# Nanobody mutations against an Acetobacter twin-arginine translocation pathway signal protein

A phenylalanine on a loop of the target, the twin-arginine translocation pathway signal protein from Acetobacter, offers a binder an aromatic surface among many acidic side chains.

Target sequence: MRSINRRDAFTALGATALAGIAAAGFAKPETQTAAPVAKPEGHSPIIKARDDYFSARADIERIRGEPAAVPSHPDHADYEKRNLTACEKMWNSVGFLAHTAAKNLHDLKAKADVANLEFPEYCDAFVMDASSDEVQLAISVIADLVRLCPPVALDGYKKPSSLFS

Starting nanobody (VHH): ELQLVESGGGLVQAGGSLTVSCAASGSISSFFIMGWSRQAPGKERELVAEINRYGATNYADTVKGRFTISRDNAKNTLYLQMNSLKPEDTAMYYCAASPDRPLRLSEYSYWGQGTQVTVSG

Here is the predicted structure of the unmutated complex.
Amino acid sequence: MRSINRRDAFTALGATALAGIAAAGFAKPETQTAAPVAKPEGHSPIIKARDDYFSARADIERIRGEPAAVPSHPDHADYEKRNLTACEKMWNSVGFLAHTAAKNLHDLKAKADVANLEFPEYCDAFVMDASSDEVQLAISVIADLVRLCPPVALDGYKKPSSLFS
Amino acid sequence: ELQLVESGGGLVQAGGSLTVSCAASGSISSFFIMGWSRQAPGKERELVAEINRYGATNYADTVKGRFTISRDNAKNTLYLQMNSLKPEDTAMYYCAASPDRPLRLSEYSYWGQGTQVTVSG
């Protein structure tokens, strides 16, 4: 089995290949009214999903170090069940975050924390595909940012490039 | 408990085509990453193709354009369509699966027994 450094090939290819990521109707043209940033809510479903993601990820690492991870161990079947449960929780959390709009900047930060791990690892392993939850989570974070943040005044500033085109 | 069983190997003439299949039993789900590897006599095992839970694929350079990996999650079956076969493709072909995403040590957790593909010519 090839062991690879998943970050060796990291690029922004997905952002380029998905030119519609931020441009697809998520811009708030003409709206100059600054939207108030809602106060943090510690019990949002998005915060829970972020916490479930990181809890599951920690469980996978811990379980992998157990003696039962060796196939000949008498408790290996129990290890397999616990490992599968943790993996499923992790991927369900990514899917939920990818398809749930943030209502405030705390939710957005939580989604971004997961995206910051998942998007580079996906790009390192596979040709980017817009149907993937890892890619969709990154798209969703960018869309929420554009929607929740007011336009920035750029008098005299030339934009060097758009990462969303 | 998860078992992978390959089938469809055999003898084929150079330039021919062959499809190998891998049936998964047990607790496999759509989030598994699945793949094919091969080991020729006297060589190290190498990854041939892999497919993630969304259908995105990755191929070894030596098989790009000739081989196609696909999966049918409803049947828990993985396929490798091999076209334009060369004598260098002669190897034992192994199905593999992992419920985990690729990590730095992204090793597949489950392996089949292998199916022999022999390309004469």

All structures and binding outcomes here are computed predictions, and none comes from an assay. Numbering is sequential along each chain, with no antibody scheme.

At the start, that phenylalanine, Phe126, rests against binder Ile33 in the CDR1 loop and Glu50, Asn52 and Asn58 in CDR2. The binder's CDR3 lies against target helices around Trp91. Each mutant is made from the working design, the best nanobody so far, and replaces it only by scoring above it.

## Tryptophan in place of Arg53, glutamate in place of Leu103

In CDR2, Arg53 lies against target Trp91 and forms a salt bridge with Glu134, while Leu103 in CDR3 grazes target Glu61. The mutant scores below the working design and has no reliable predicted pose. Losing the salt bridge while adding negative charge may suit this acidic site poorly.

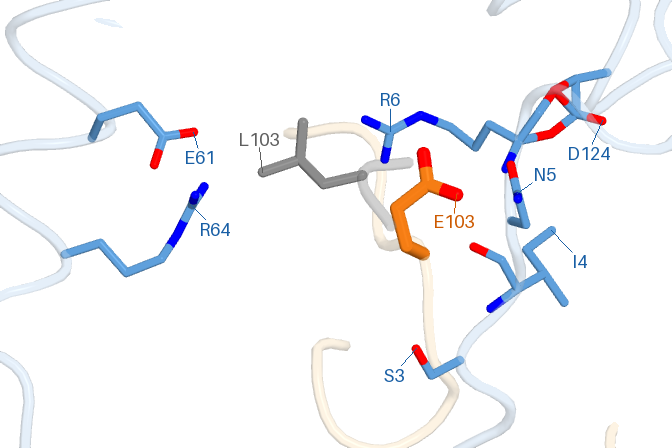
Glutamate (new, orange) in place of Leu103 (old, gray), overlaid on the earlier pose near target Glu61 and Arg64 (blue). Throughout, dashed lines are the polar contacts of just the one model drawn; the text follows the consensus of the predictions, so the two can differ.

## Leucine in place of Asn58, tryptophan in place of Pro99

Asn58 touches target Phe126. Pro99 in CDR3 fits against target Leu84 and Cys87, and its backbone hydrogen-bonds to Trp91. This pair scores below the working design. Its placement is uncertain, but a bulky indole may not fit where compact proline sits.

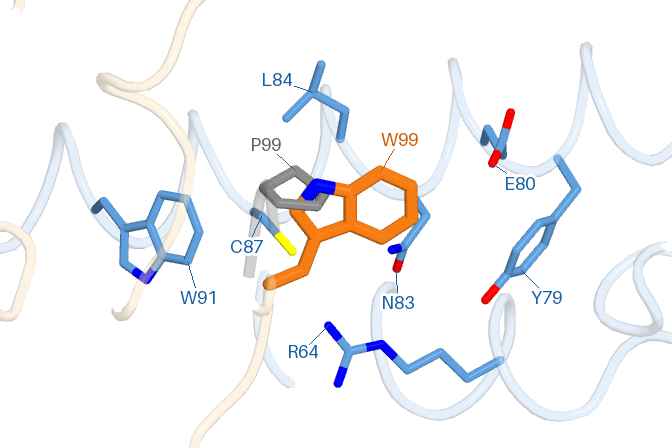
Tryptophan in place of Pro99, with target Leu84, Cys87 and Trp91.

## Methionine in place of Ile33, valine in place of Asn58

Both original side chains lean on target Phe126. The result falls below the working design, without a dependable pose. Packing around the ring may require particular shapes as well as hydrophobicity.

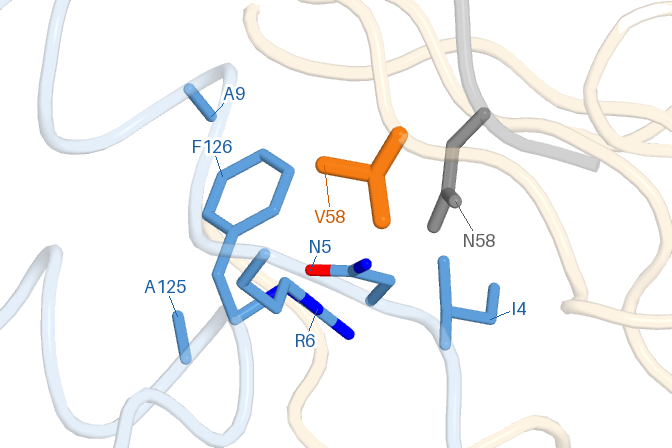
Valine in place of Asn58, with target Ala125 and Phe126.

## Methionine in place of Pro99, histidine in place of Arg101

Pro99 meets target Leu84, Cys87 and Trp91. Nearby, Arg101 touches the same tryptophan and forms salt bridges with target Glu118 and Glu121. The mutant scores below the working design and cannot be placed confidently. Histidine, shorter and mostly neutral, probably cannot sustain those bridges, though losing proline may also matter.

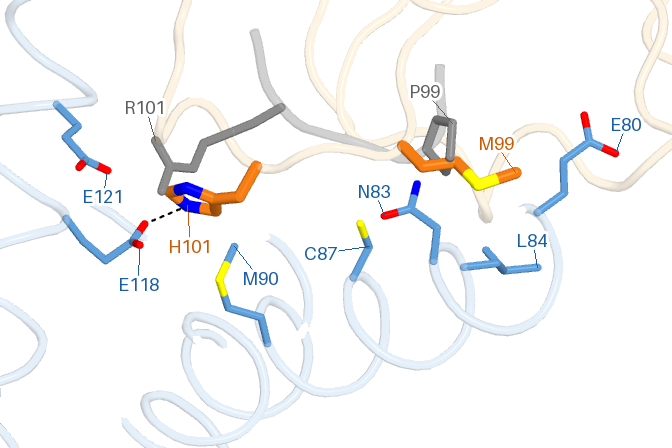
Methionine in place of Pro99 and histidine in place of Arg101, with target Cys87, Glu118 and Glu121.

## Aspartate in place of Tyr54, histidine in place of Ala56

In CDR2, Tyr54 lies along target Ser131 to Asp133 and hydrogen-bonds to Asp133 and Glu134. Ala56 skims target Tyr122, Phe126, Val127 and Asp129. Together the mutations score below the working design. No clear pose emerges, but the neighboring carboxylates plausibly repel aspartate.

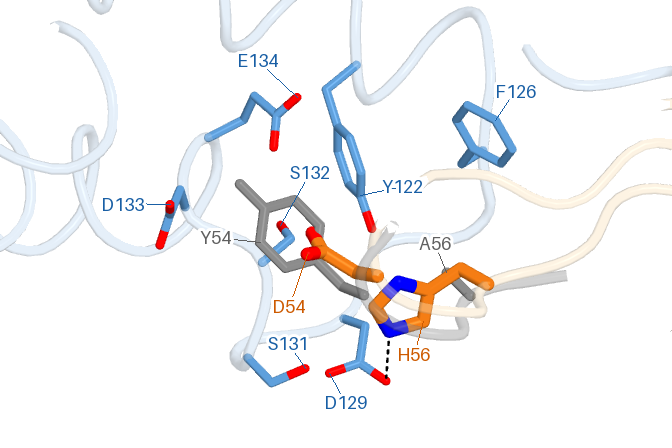
Aspartate in place of Tyr54 and histidine in place of Ala56, with target Asp129, Asp133 and Glu134.

## Aspartate in place of Asn52, valine in place of Ala56

Asn52 hydrogen-bonds to target Tyr122 and rests on Phe126, both of which Ala56 brushes. The score is below the working design's, and the pose is unresolved. Aspartate lacks the amide's hydrogen-bond donor and adds negative charge, either of which could hurt.

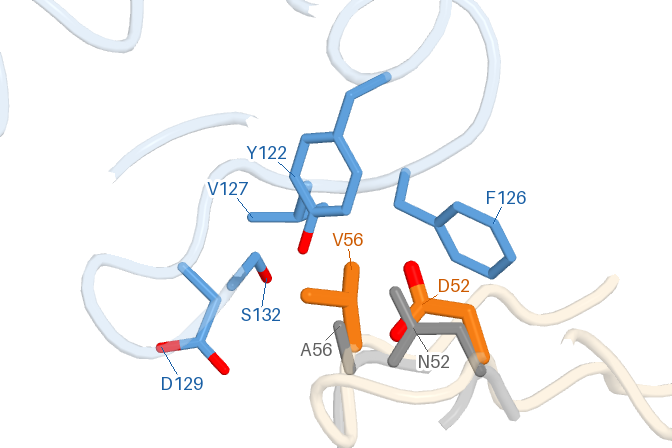
Aspartate in place of Asn52 and valine in place of Ala56, overlaid on the earlier pose near target Tyr122 and Phe126.

## Alanine in place of Leu103, methionine in place of Tyr108

Within CDR3, Leu103 only grazes target Glu61, and Tyr108 has no lasting partner. The mutant scores below the working design, with no trustworthy pose. Such sparse contacts do not explain the loss.

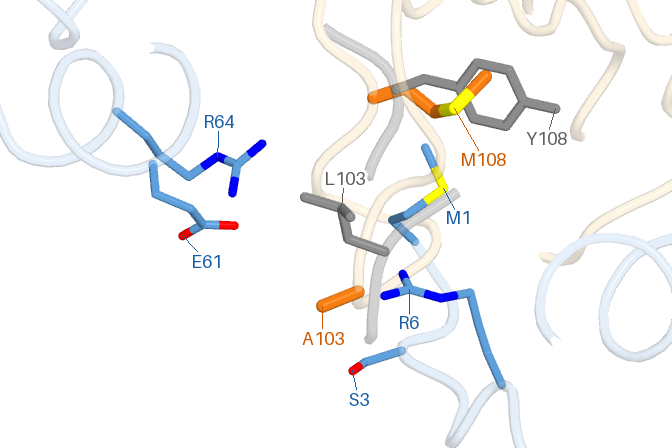
Alanine in place of Leu103 and methionine in place of Tyr108, overlaid on the earlier pose near target Glu61 and Arg64.

## Leucine in place of Asn58, aspartate in place of Arg104

Asn58 sits against target Phe126, and Arg104 in CDR3 brushes target Ile4 and Arg6. This combination lands below the working design, its pose uncertain. Every mutant lacking Asn58 loses ground, suggesting that asparagine fits here, although none changes it alone.

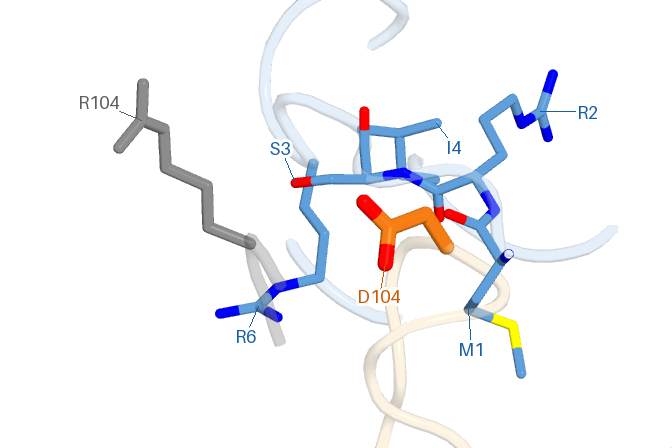
Aspartate in place of Arg104, overlaid on the earlier pose near target Ile4 and Arg6.

## Lysine in place of Leu103

Leu103 makes only glancing contact with target Glu61. The mutant scores above the working design, so Lys103 is carried forward.

Lysine lightly touches target Glu121, and the pose shifts. Binder Phe32 moves from target Leu84 to Trp91 and Tyr122, binder Tyr54 gains packing against Glu134, and binder Phe31 leaves Glu88 and Trp91. Positive charge probably suits these acidic surroundings, consistent with glutamate and alanine appearing here in lower-scoring pairs.

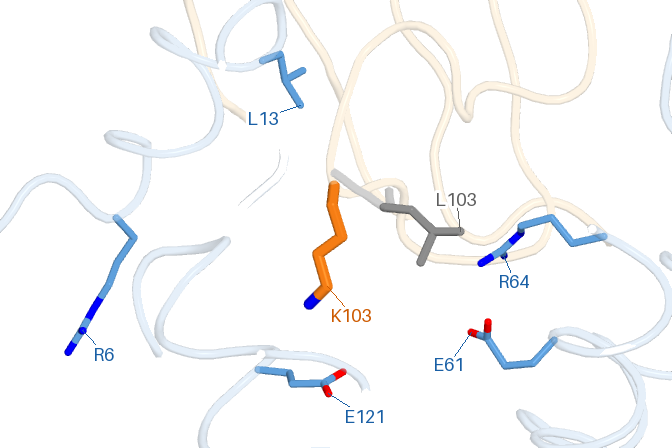
Lysine in place of Leu103, with target Glu61 and Glu121.

## Tyrosine in place of Phe32, arginine in place of Ala56

Phe32 in CDR1 now meets target Trp91, Tyr122 and Phe126, and Ala56 also rests on Phe126. The pair scores above the working design, and both mutations are kept.

Tyr32 retains target Trp91 while touching and hydrogen-bonding to Glu134. Arg56 lies along target Phe126 and forms a salt bridge with Asp129. The pose shifts, costing binder Tyr54 its packing against Asp133. Each new side chain combines aromatic contact with an acidic partner, so either could account for the gain.

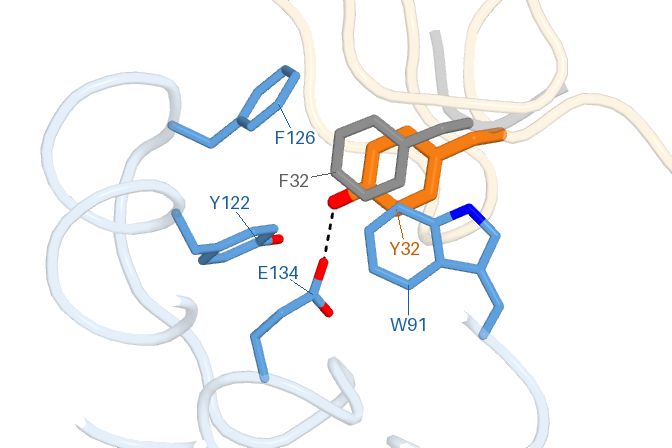
Tyrosine in place of Phe32, with target Trp91, Tyr122 and Glu134.

## Aspartate in place of Glu50, arginine in place of Tyr54

Glu50 now just reaches target Phe126. Tyr54 nestles against target Tyr122, Ser132 and Glu134, hydrogen-bonding to Glu134 and the Asp133 backbone. The mutant scores far below the working design.

In a different pose, Asp50 has no stable partner, while Arg54 hydrogen-bonds to target His99 and pairs with Asp133. A new salt bridge apparently cannot make up for the lost fit.

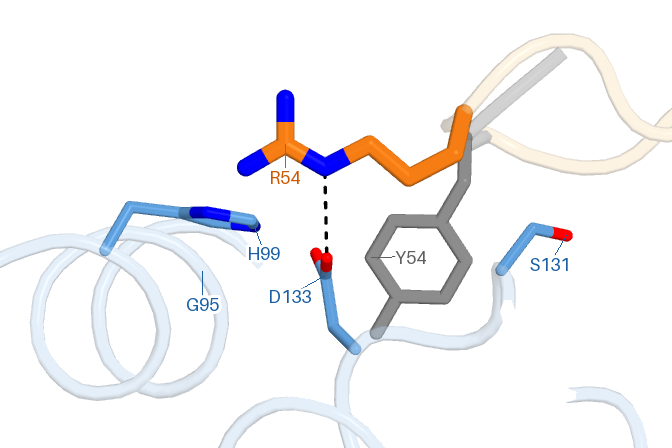
Arginine in place of Tyr54 near target His99 and Asp133, with the old binder overlaid on the new pose.

## Aspartate in place of Tyr54, aspartate in place of Glu107

Tyr54 holds the target's Ser132 to Glu134 stretch, whereas Glu107 in CDR3 has no persistent contact. The score drops far below the working design's, with no reliable pose. Losing tyrosine's ring and hydrogen bonds is the likelier cause.

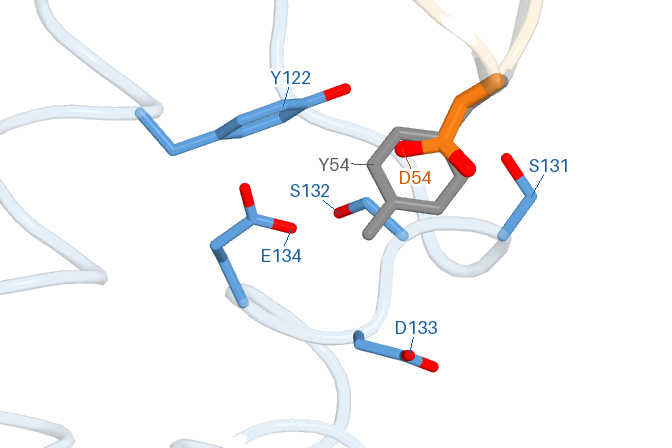
Aspartate in place of Tyr54, overlaid on the earlier pose near target Asp133 and Glu134.

## Glycine in place of Arg104

Arg104 now grazes target Asn5. This single mutation scores below the working design. Glycine makes no lasting contact, so the contacts explain little, but lost positive charge or a looser CDR3 could be responsible.

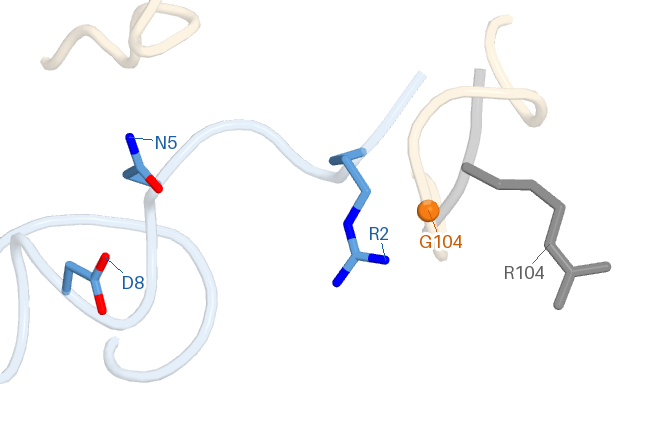
Glycine in place of Arg104, with target Asn5 and Asp8.

## Phenylalanine in place of Tyr32, glycine in place of Arg56

Tyr32 engages target Trp91 and Glu134, and Arg56 engages target Phe126 and Asp129. The mutant comes out far below the working design.

The pose shifts, Phe32 returns to target Leu84, and Gly56 scarcely reaches Phe126 and Asp129. Binder Asn52 and Tyr54 lose their hydrogen bonds to target Tyr122 and Glu134, respectively. The replaced pair may therefore help position its neighbors.

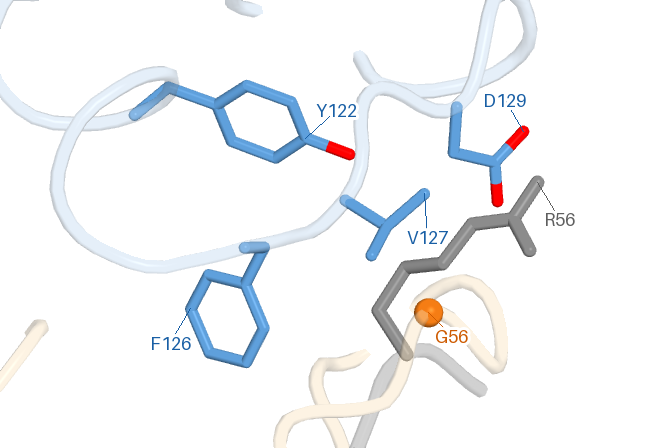
Glycine in place of Arg56, with target Phe126 and Asp129.

## Valine in place of Tyr59, methionine in place of Asp100

Tyr59 in CDR2 brushes target Ile4. Asp100 in CDR3 forms a salt bridge with target Arg64 and touches Cys87. The mutant scores about level with the working design and is not kept.

Val59 has no steady partner, while Met100 settles against target Ile60, Cys87, Met90 and Trp91 in a shifted pose. Hydrophobic packing may roughly repay the lost salt bridge.

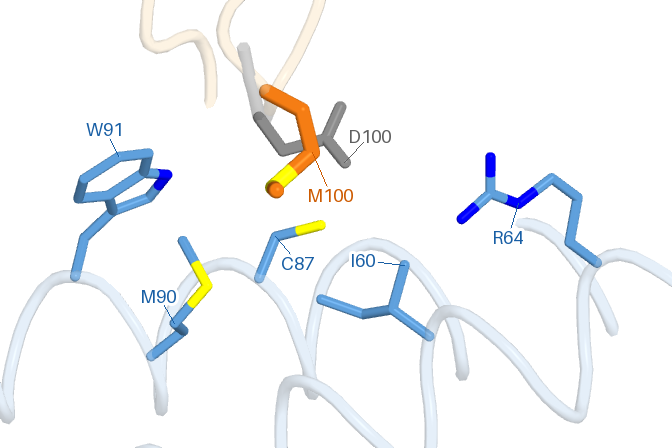
Methionine in place of Asp100, with target Ile60, Arg64 and Met90.

## Tryptophan in place of Glu50, phenylalanine in place of Arg56

Glu50 skims target Phe126, while Arg56 lies against that ring and pairs with Asp129. These mutations score far below the working design and leave the pose undetermined. Phenylalanine cannot form the salt bridge, and the added rings may crowd the target loop.

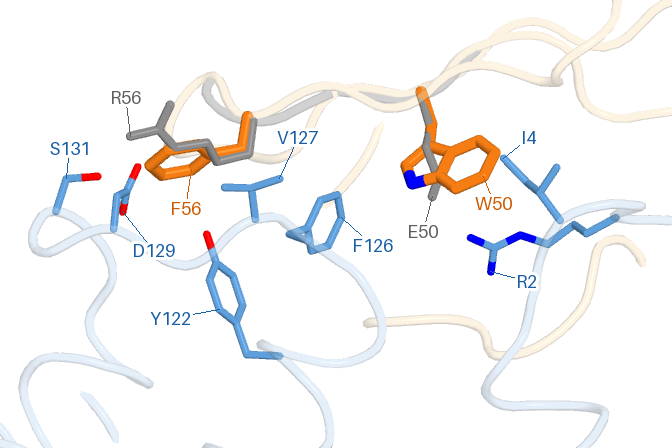
Tryptophan in place of Glu50 and phenylalanine in place of Arg56, overlaid on the earlier pose near target Phe126 and Asp129.

## Threonine in place of Ser30, tryptophan in place of Tyr108

Ser30 in CDR1 lightly touches target Leu84, and Tyr108 has no consistent contact. The mutant scores above the working design, and both mutations are retained. Neither new residue steadily touches the target, so the contacts leave this gain unexplained.

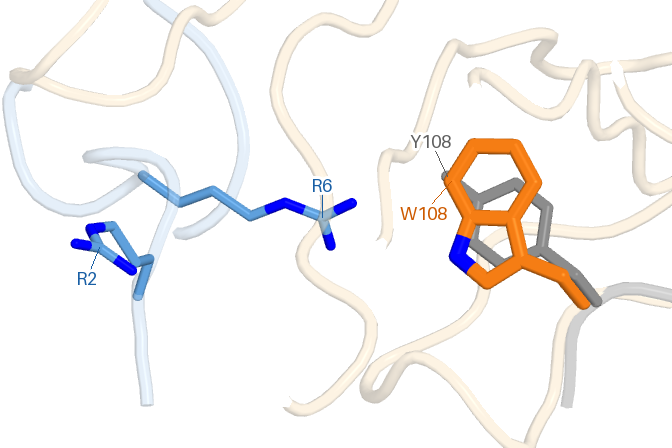
Tryptophan in place of Tyr108, with target Arg2 and Arg6.

## What this target wants from a binder

The best design overall carries Thr30, Tyr32, Arg56, Lys103 and Trp108. It scores far above the start, with a confidently predicted interface.

Final sequence: ELQLVESGGGLVQAGGSLTVSCAASGSISTFYIMGWSRQAPGKERELVAEINRYGRTNYADTVKGRFTISRDNAKNTLYLQMNSLKPEDTAMYYCAASPDRPKRLSEWSYWGQGTQVTVSG

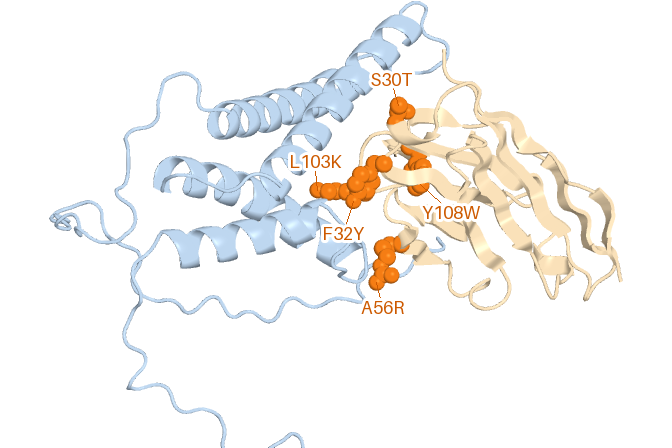
The final complex, with the target pale blue, the binder pale orange and side chains that differ from the start as orange spheres.

The predictions favor a binder that packs against the target's aromatic rings while pairing with the acids around them. Binder Ile33, Asn52, Arg56 and Asn58 surround target Phe126, with Arg56 also reaching Asp129. Binder Tyr32 and Tyr54 combine ring packing with hydrogen bonds to target Glu134.

Along the helices, compact Pro99 fits target Leu84 and Cys87, while binder Arg53 and Arg101 supply long, positive side chains for salt bridges. Binder position 100 appears to accept either aspartate or methionine, and positive residues are favored at peripheral positions 103 and 104.

The predictions argue against adding negative charge, replacing binder Tyr54, enlarging Pro99 or crowding target Phe126 with rings, though these cautions all rest on paired mutations.